# Nanobody design review: a stress-response A/B barrel protein

The nanobody covers a mostly helical surface of a stress-response A/B barrel domain-containing protein from Armatimonadota. Proline, alanine and branched hydrophobic side chains form the middle of this patch, with an aspartate toward one end and a lysine toward the other.

Target sequence: MFFHAVYFYPREDAQPGDAEALAEGCRTLASIPGLTFFSVGHAAGTPREVVDNSYAVALLTAFADTAGHDVYQDHPVHLAFIAANKHLWSRVQVYDSIVE

Starting nanobody: QVQLQESGGGLVQPGGSLRLSCAASGFTSSIAGMYWVRQAPGEGREWVSVISIDDGITYYADSVKGRFTIARDNVKNTLYLLMDSLKSDDTAVYYCAALERDPALDIYTDHWGQGTQVTVSS

A model of the two together, with the target as the first chain:
């Protein structure tokens, strides 16, 4: 199983509602075939020092294998999401992991 | 260097058709897709349609689905937008864009054309 976790960080000039607009954009990705898990969320705000609470949106996805992830990356729905929403983030942090 | 140049805009009556063209040059293997965006007067940019470079799969905004067709000629390196059943609210400047992906950093960069005006008026 392949997990693809993406954390979107806000811009310095982010406006009220930008995080929700980005989350709504992320939800359009749910229609891409091959997803075995899909969620969109925000930082929980838990107080421990090791918790990064500075990202705006978390997009957590899973696929049966790497091939499913590769199809997702070039899928036109994913490209449309990038084109429509990339102005809403300053950077992304990606964690890709294999679960046995 | 990626360069994009749109043409084919103009004045058309409601229900009419237009074909937009976008001549592309300087493409690299890092180009993941091409797309059309439009901007009506006093409004933000609205995403219209996208085509992936590798497999040619297309996707459309709901507002144009069934009326517009995106197509790419790989030999001429030209992107098309075939617009049928045009409505007055399709009036906008239409931009061609290419989406470049850095595969090492997963960073996406846009390359934009200058835009072409489409006016749908009775």
């Amino acid at each position: 199983m392949f997990f693809h976790a993406v954390y979107f960080y806000p811009r310095e000039d982010a406006q009220p509602g930008d995080a929700e607009a980005l989350a709504e954009g992320c939800r359009t990705l749910a229609s891409i075939p091959g997803l075995t898990f899909f969620s969109v969320g925000h930082a929980a705000g838990t107080p421990r020092e090791v918790v990064d609470n500075s990202y705006a949106v978390a997009l957590l996805t899973a696929f049966a294998d790497t091939a499913g992830h590769d199809v997702y990356q070039d899928h036109p729905v994913h490209l449309a999401f990038i084109a429509a929403n990339k102005h809403l983030w300053s950077r992304v942090q990606v964690y890709d992991s294999i679960v046995e | 260097q990626v360069q994009l140049q749109e043409s084919g805009g103009g004045l058309v009556q409601p229900g009419g058709s237009l074909r937009l063209s976008c001549a592309a040059s300087g493409f690299t293997s890092s180009i993941a897709g091409m797309y059309w965006v439009r901007q009506a007067p006093g409004e933000g940019r609205e995403w219209v349609s996208v085509i992936s470079i590798d497999d040619g799969i297309t996707y459309y905004a709901d507002s144009v689905k069934g009326r517009f067709t995106i197509a790419r000629d790989n030999v001429k390196n030209t992107l098309y937008l075939l617009m049928d059943s045009l409505k007055s609210d399709d009036t906008a400047v239409y931009y061609c864009a290419a989406l470049e992906r850095d595969p090492a950093l997963d960073i996406y960069t846009d390359h934009w054309g200058q835009g072409t005006q489409v006016t749908v008026s009775s």

All structures and binding effects here are model predictions, and experiments might show something different. Numbering is sequential along each chain, with no antibody scheme applied, and residues belong to the binder unless marked as the target's.

In the starting design, the first lead, CDR2 covers target P76, V77 and A80, while Y35 in CDR1 and framework W47 rest against target alanines. CDR3 lies over target L79 and I82 and forms salt bridges from R101 to target D74 and from D110 to target K86.

## 1. I57->G

I57->G in CDR2 is predicted to bind more tightly and becomes the current lead. Isoleucine rests on target P76, whereas glycine only grazes it, but S52 gains a hydrogen bond to the backbone of target D74. Removing the side chain may let the loop settle into a better position.

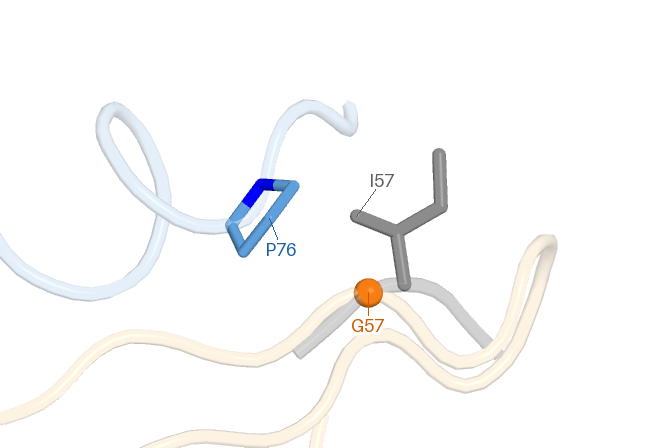
I57->G beside target P76, with the old side chain in gray, the new residue in orange and the target in blue. Dashes in these pictures mark polar contacts in a single prediction; the text counts only contacts that most of the models share.

## 2. G57->A

G57->A gives a poorer predicted binder, so glycine stays. The light touch on target P76 disappears, although Y108 gains a hydrogen bond to the backbone of target Q73. Since glycine beats both alanine and isoleucine, the loop probably benefits from its backbone freedom or minimal size.

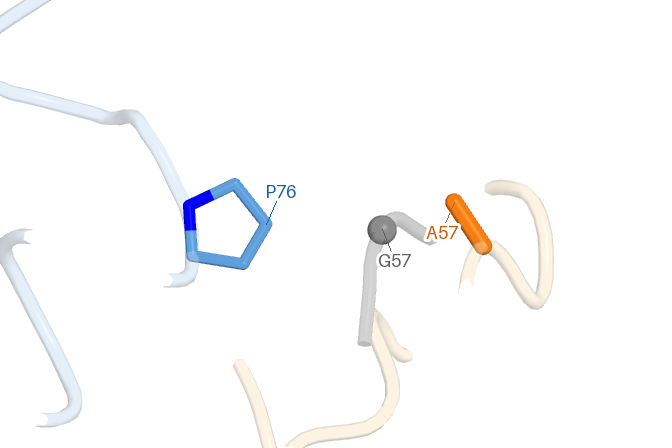
G57->A shown with target P76.

## 3. V50->A and Y59->H

Together, V50->A and Y59->H are predicted to be strongly deleterious and are dropped. In the current lead, both CDR2 residues cover target P76 and A80, and Y59 also reaches target V77. The variant has no reliable placement on the target. Smaller side chains may leave this nonpolar patch poorly covered, but neither change can be blamed individually.

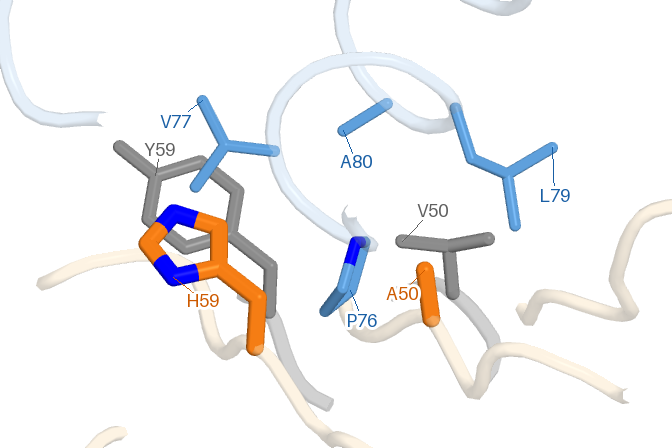
V50->A and Y59->H with target P76, V77, L79 and A80.

## 4. Y108->R and D110->G

The CDR3 pair Y108->R and D110->G underperforms badly in silico and is not kept. It removes the aromatic ring lying against target I82 and the carboxylate paired with target K86, and no convincing complex emerges. Trading negative charge for positive near that lysine plausibly compounds the lost packing.

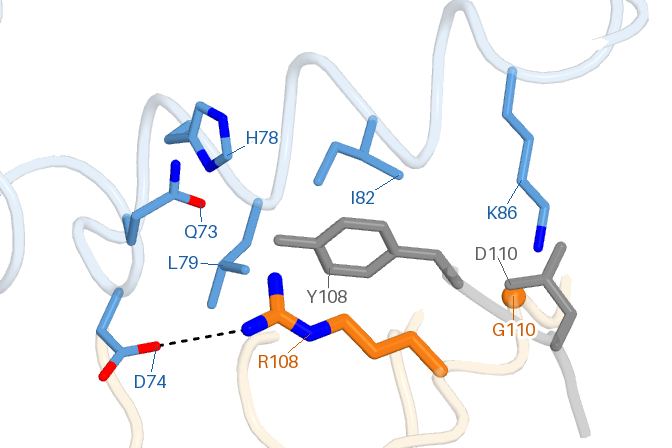
Y108->R and D110->G with target residues including L79, I82 and K86.

## 5. D55->T and R101->H

Combining D55->T with R101->H is predicted to be neutral, and the current lead stands. Position 55 shifts its faint contact from target P76 to target D74, while histidine gives up arginine's salt bridge to that aspartate. L99 trades target L79 for target K86, and contacts from W47 to target A84 and D106 to target Q73 lapse. Removing an acid near target D74 may offset these losses.

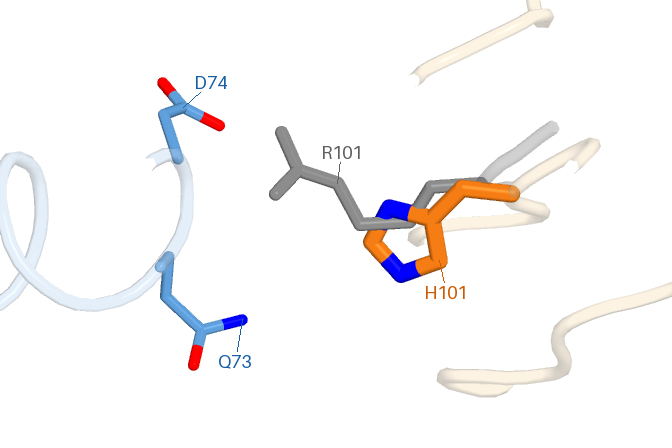
R101->H with target Q73 and D74.

## 6. D54->S and T109->L

With D54->S and T109->L, the nanobody is a better predicted binder, and both changes carry forward. D54 puts a negative charge close to target D74, whereas serine sits against that residue and hydrogen-bonds to it. R101 gains a hydrogen bond to the backbone of target Q73 as D106 loses its bond to that residue. L109 merely brushes target K86, where threonine has no lasting contact. Relief of repulsion is the likelier explanation, though the changes are not separated.

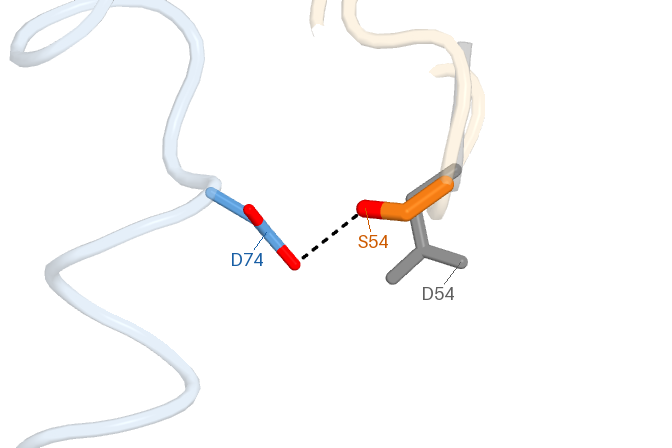
D54->S beside target D74.

## 7. L99->W

L99->W is predicted to bind more weakly, so leucine remains. Leucine spans target L79, I82 and K86, while tryptophan lies on target P76 and L79 and the nanobody shifts. Framework residues now reach target T28 and H87, but V50 leaves target A80, and S52 and S54 lose their hydrogen bonds to target D74. The larger ring appears to pull CDR2 out of register.

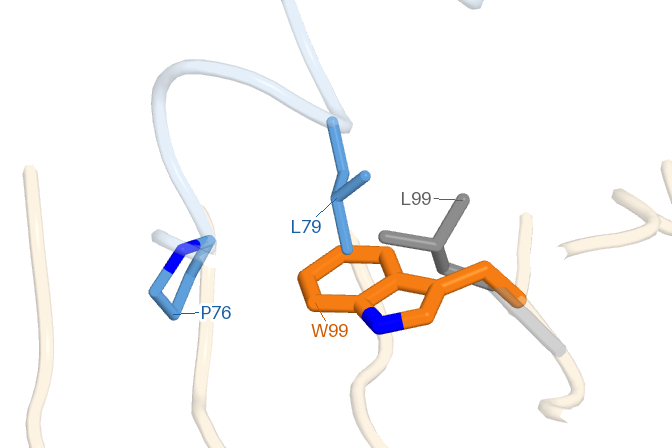
L99->W with target P76 and L79, the old binder superimposed on the new pose.

## 8. S52->W

S52->W yields a much poorer predicted binder and is discarded. Serine hydrogen-bonds to the backbone of target D74, while the tryptophan variant has no dependable binding mode. A site suited to a small hydroxyl group probably cannot hold an indole ring.

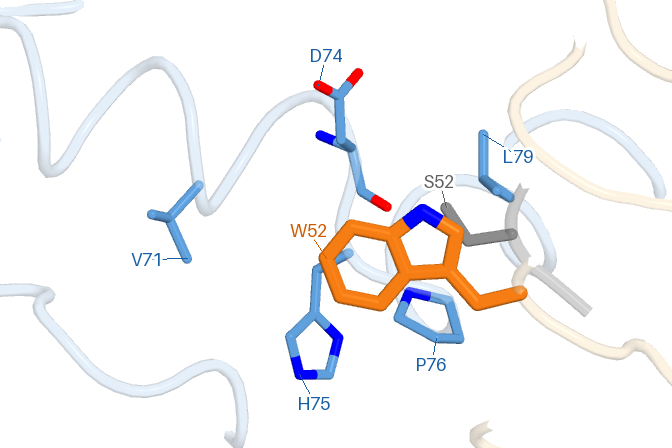
S52->W with target residues including D74, H75 and P76.

## 9. A32->Y

In CDR1, A32->Y underperforms the current lead in silico and is set aside. Tyrosine turns alanine's glancing contact with target L79 into full packing. However, S54 loses its hold on target D74, and R101 its hydrogen bond to the backbone of target Q73. The added bulk seems to cost more in polar contacts than it returns.

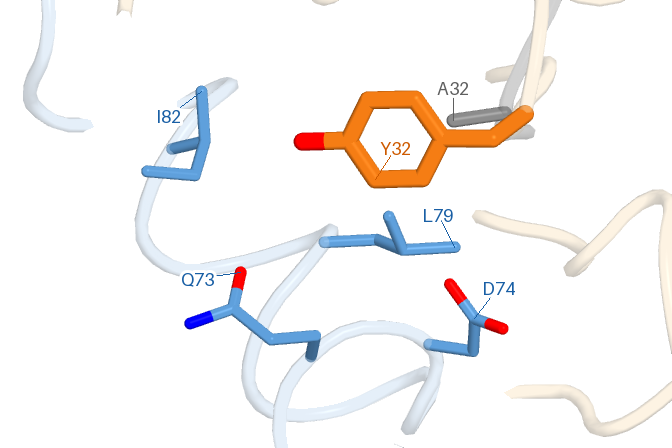
A32->Y with target Q73, D74, L79 and I82.

## 10. D55->L

D55->L is predicted to be beneficial and joins the current lead. Aspartate only skims target D74 and P76, whereas leucine settles against target D74, although S54 stops packing there. The gain may come from replacing another negative charge near the target's acid with useful contact surface.

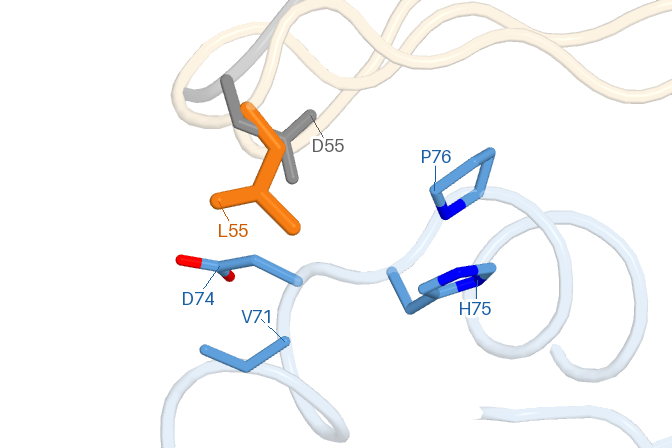
D55->L with target V71, D74, H75 and P76.

## 11. A32->E and D106->R

The variant carrying A32->E and D106->R is predicted to bind far more weakly, and neither change is retained. In place of alanine's light contact with target L79, glutamate brings a like charge close to target D74. R101 loses both its salt bridge there and its hydrogen bond to the backbone of target Q73. Repulsion is a plausible cause. Position 106 has no stable target contact before or after, but an indirect effect remains possible.

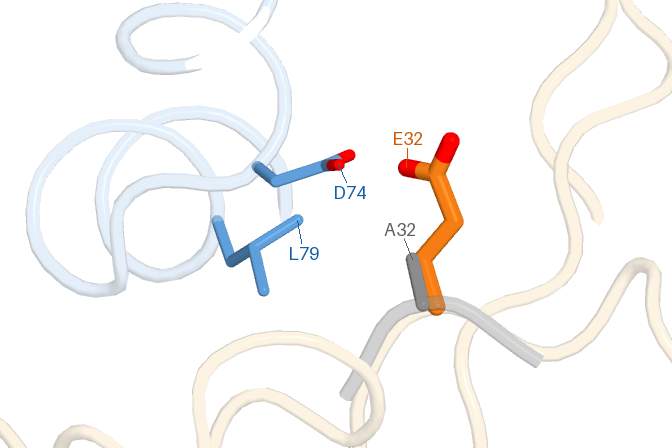
A32->E with target D74 and L79.

## 12. V50->D and S54->K

V50->D with S54->K outperforms the current lead in silico and replaces it. Lysine exchanges serine's hydrogen bond for a salt bridge and packing with target D74. Aspartate keeps valine's contact with target P76 and swaps packing on target A80 for a hydrogen bond to its backbone. Charge complementarity fits the progression from aspartate to serine to lysine at position 54, though each change's share is unknown.

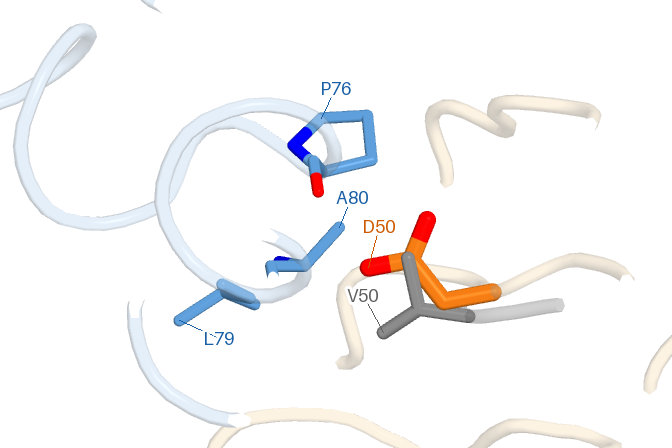
V50->D with target P76, L79 and A80.

## 13. D50->V and S52->Y

Pairing D50->V with S52->Y is predicted to be highly deleterious, leaving the current lead in place. The side chains that hydrogen-bond to the target backbone at A80 and D74 are both replaced, and the variant cannot be placed with confidence. Valine is tolerated in earlier leads, so suspicion falls mainly on the bulky tyrosine.

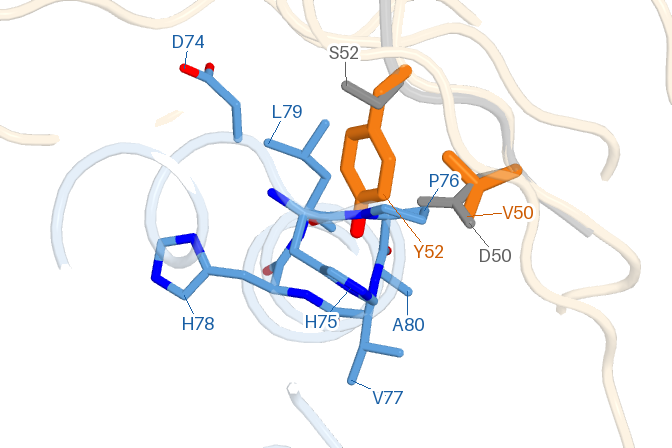
D50->V and S52->Y with target residues including D74, P76 and A80, the variant superimposed on the earlier pose.

## 14. T58->I and Y108->W

T58->I plus Y108->W makes a poorer predicted binder and is not adopted. Position 58 hardly reaches target P76 in either form. Tryptophan keeps tyrosine's contact with target I82 but exchanges target K86 for target L79. Meanwhile, L55 meets target H75 and K54 loses its salt bridge to target D74. That loss may explain the decline, though either change could cause it.

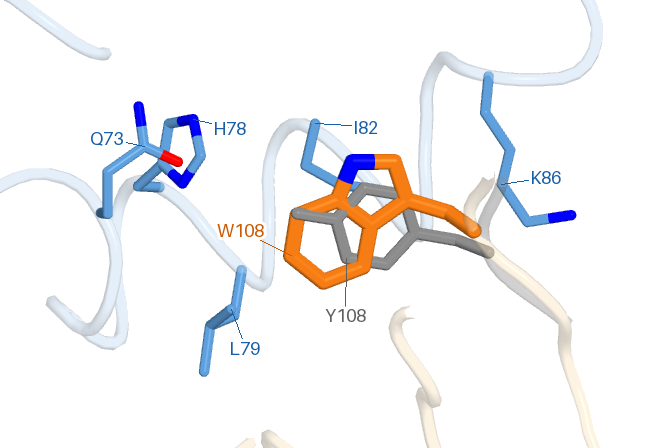
Y108->W with target residues including L79, I82 and K86.

## 15. D50->F

D50->F is predicted to bind much more weakly, so aspartate stays. Phenylalanine covers target L79, A80 and A83, giving up the contact with target P76 and the backbone hydrogen bond. Despite some new packing elsewhere, W47 leaves target A80, and target D74 loses its hydrogen bond from S52 and its packing with K54. The ring probably wedges its neighbors out of place.

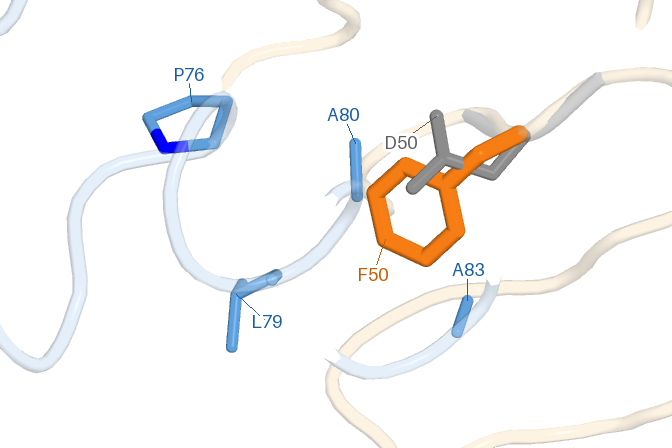
D50->F with target P76, L79, A80 and A83, the old binder superimposed on the new pose.

## 16. S52->Y

On its own, S52->Y underperforms severely in silico and is rejected. Serine fits against target P76 and hydrogen-bonds to the backbone of target D74, but with tyrosine no credible complex is found. This change alone is enough to account for variant 13 and, like tryptophan, suggests that space here is tight.

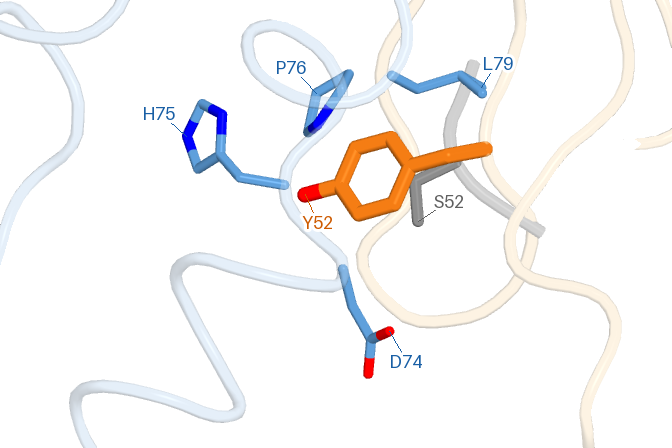
S52->Y with target D74, H75, P76 and L79.

## The final design

Variant 12 is the best overall and a far better predicted binder than the start. Relative to the starting sequence, it carries V50->D, D54->K, D55->L, I57->G and T109->L.

Final nanobody: QVQLQESGGGLVQPGGSLRLSCAASGFTSSIAGMYWVRQAPGEGREWVSDISIKLGGTYYADSVKGRFTIARDNVKNTLYLLMDSLKSDDTAVYYCAALERDPALDIYLDHWGQGTQVTVSS

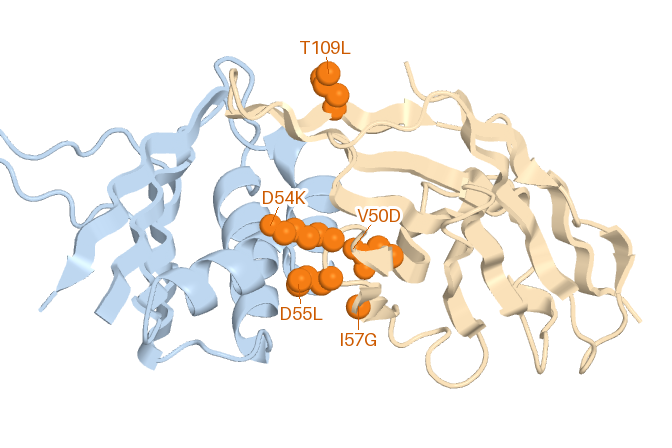
The whole final complex, with the target in pale blue, the binder in pale orange and side chains that differ from the start as orange spheres.

## What this target wants from a binder

The predictions favor positive or neutral side chains around target D74. K54 and R101 form salt bridges to it, L55 lies against it and target V71, and a small serine at position 52 reaches its backbone. Glycine is preferred at nearby position 57.

Along the helix, the favored design places Y59 over target P76, V77 and A80, W47 on target A80, Y35 on target A83, A32 on target L79, and L99 across target L79 and I82. Position 50 suits a compact residue such as aspartate or valine. At the far end, Y108 covers target I82 and K86, while acidic D110 pairs with that lysine.

The predictions argue against acids close to target D74, aromatic rings at positions 32, 50, 52 and 99, and replacing Y108 and D110 together with arginine and glycine. Extra hydrophobic contact is not expected to help when it displaces the hydrogen bonds and salt bridges around target D74.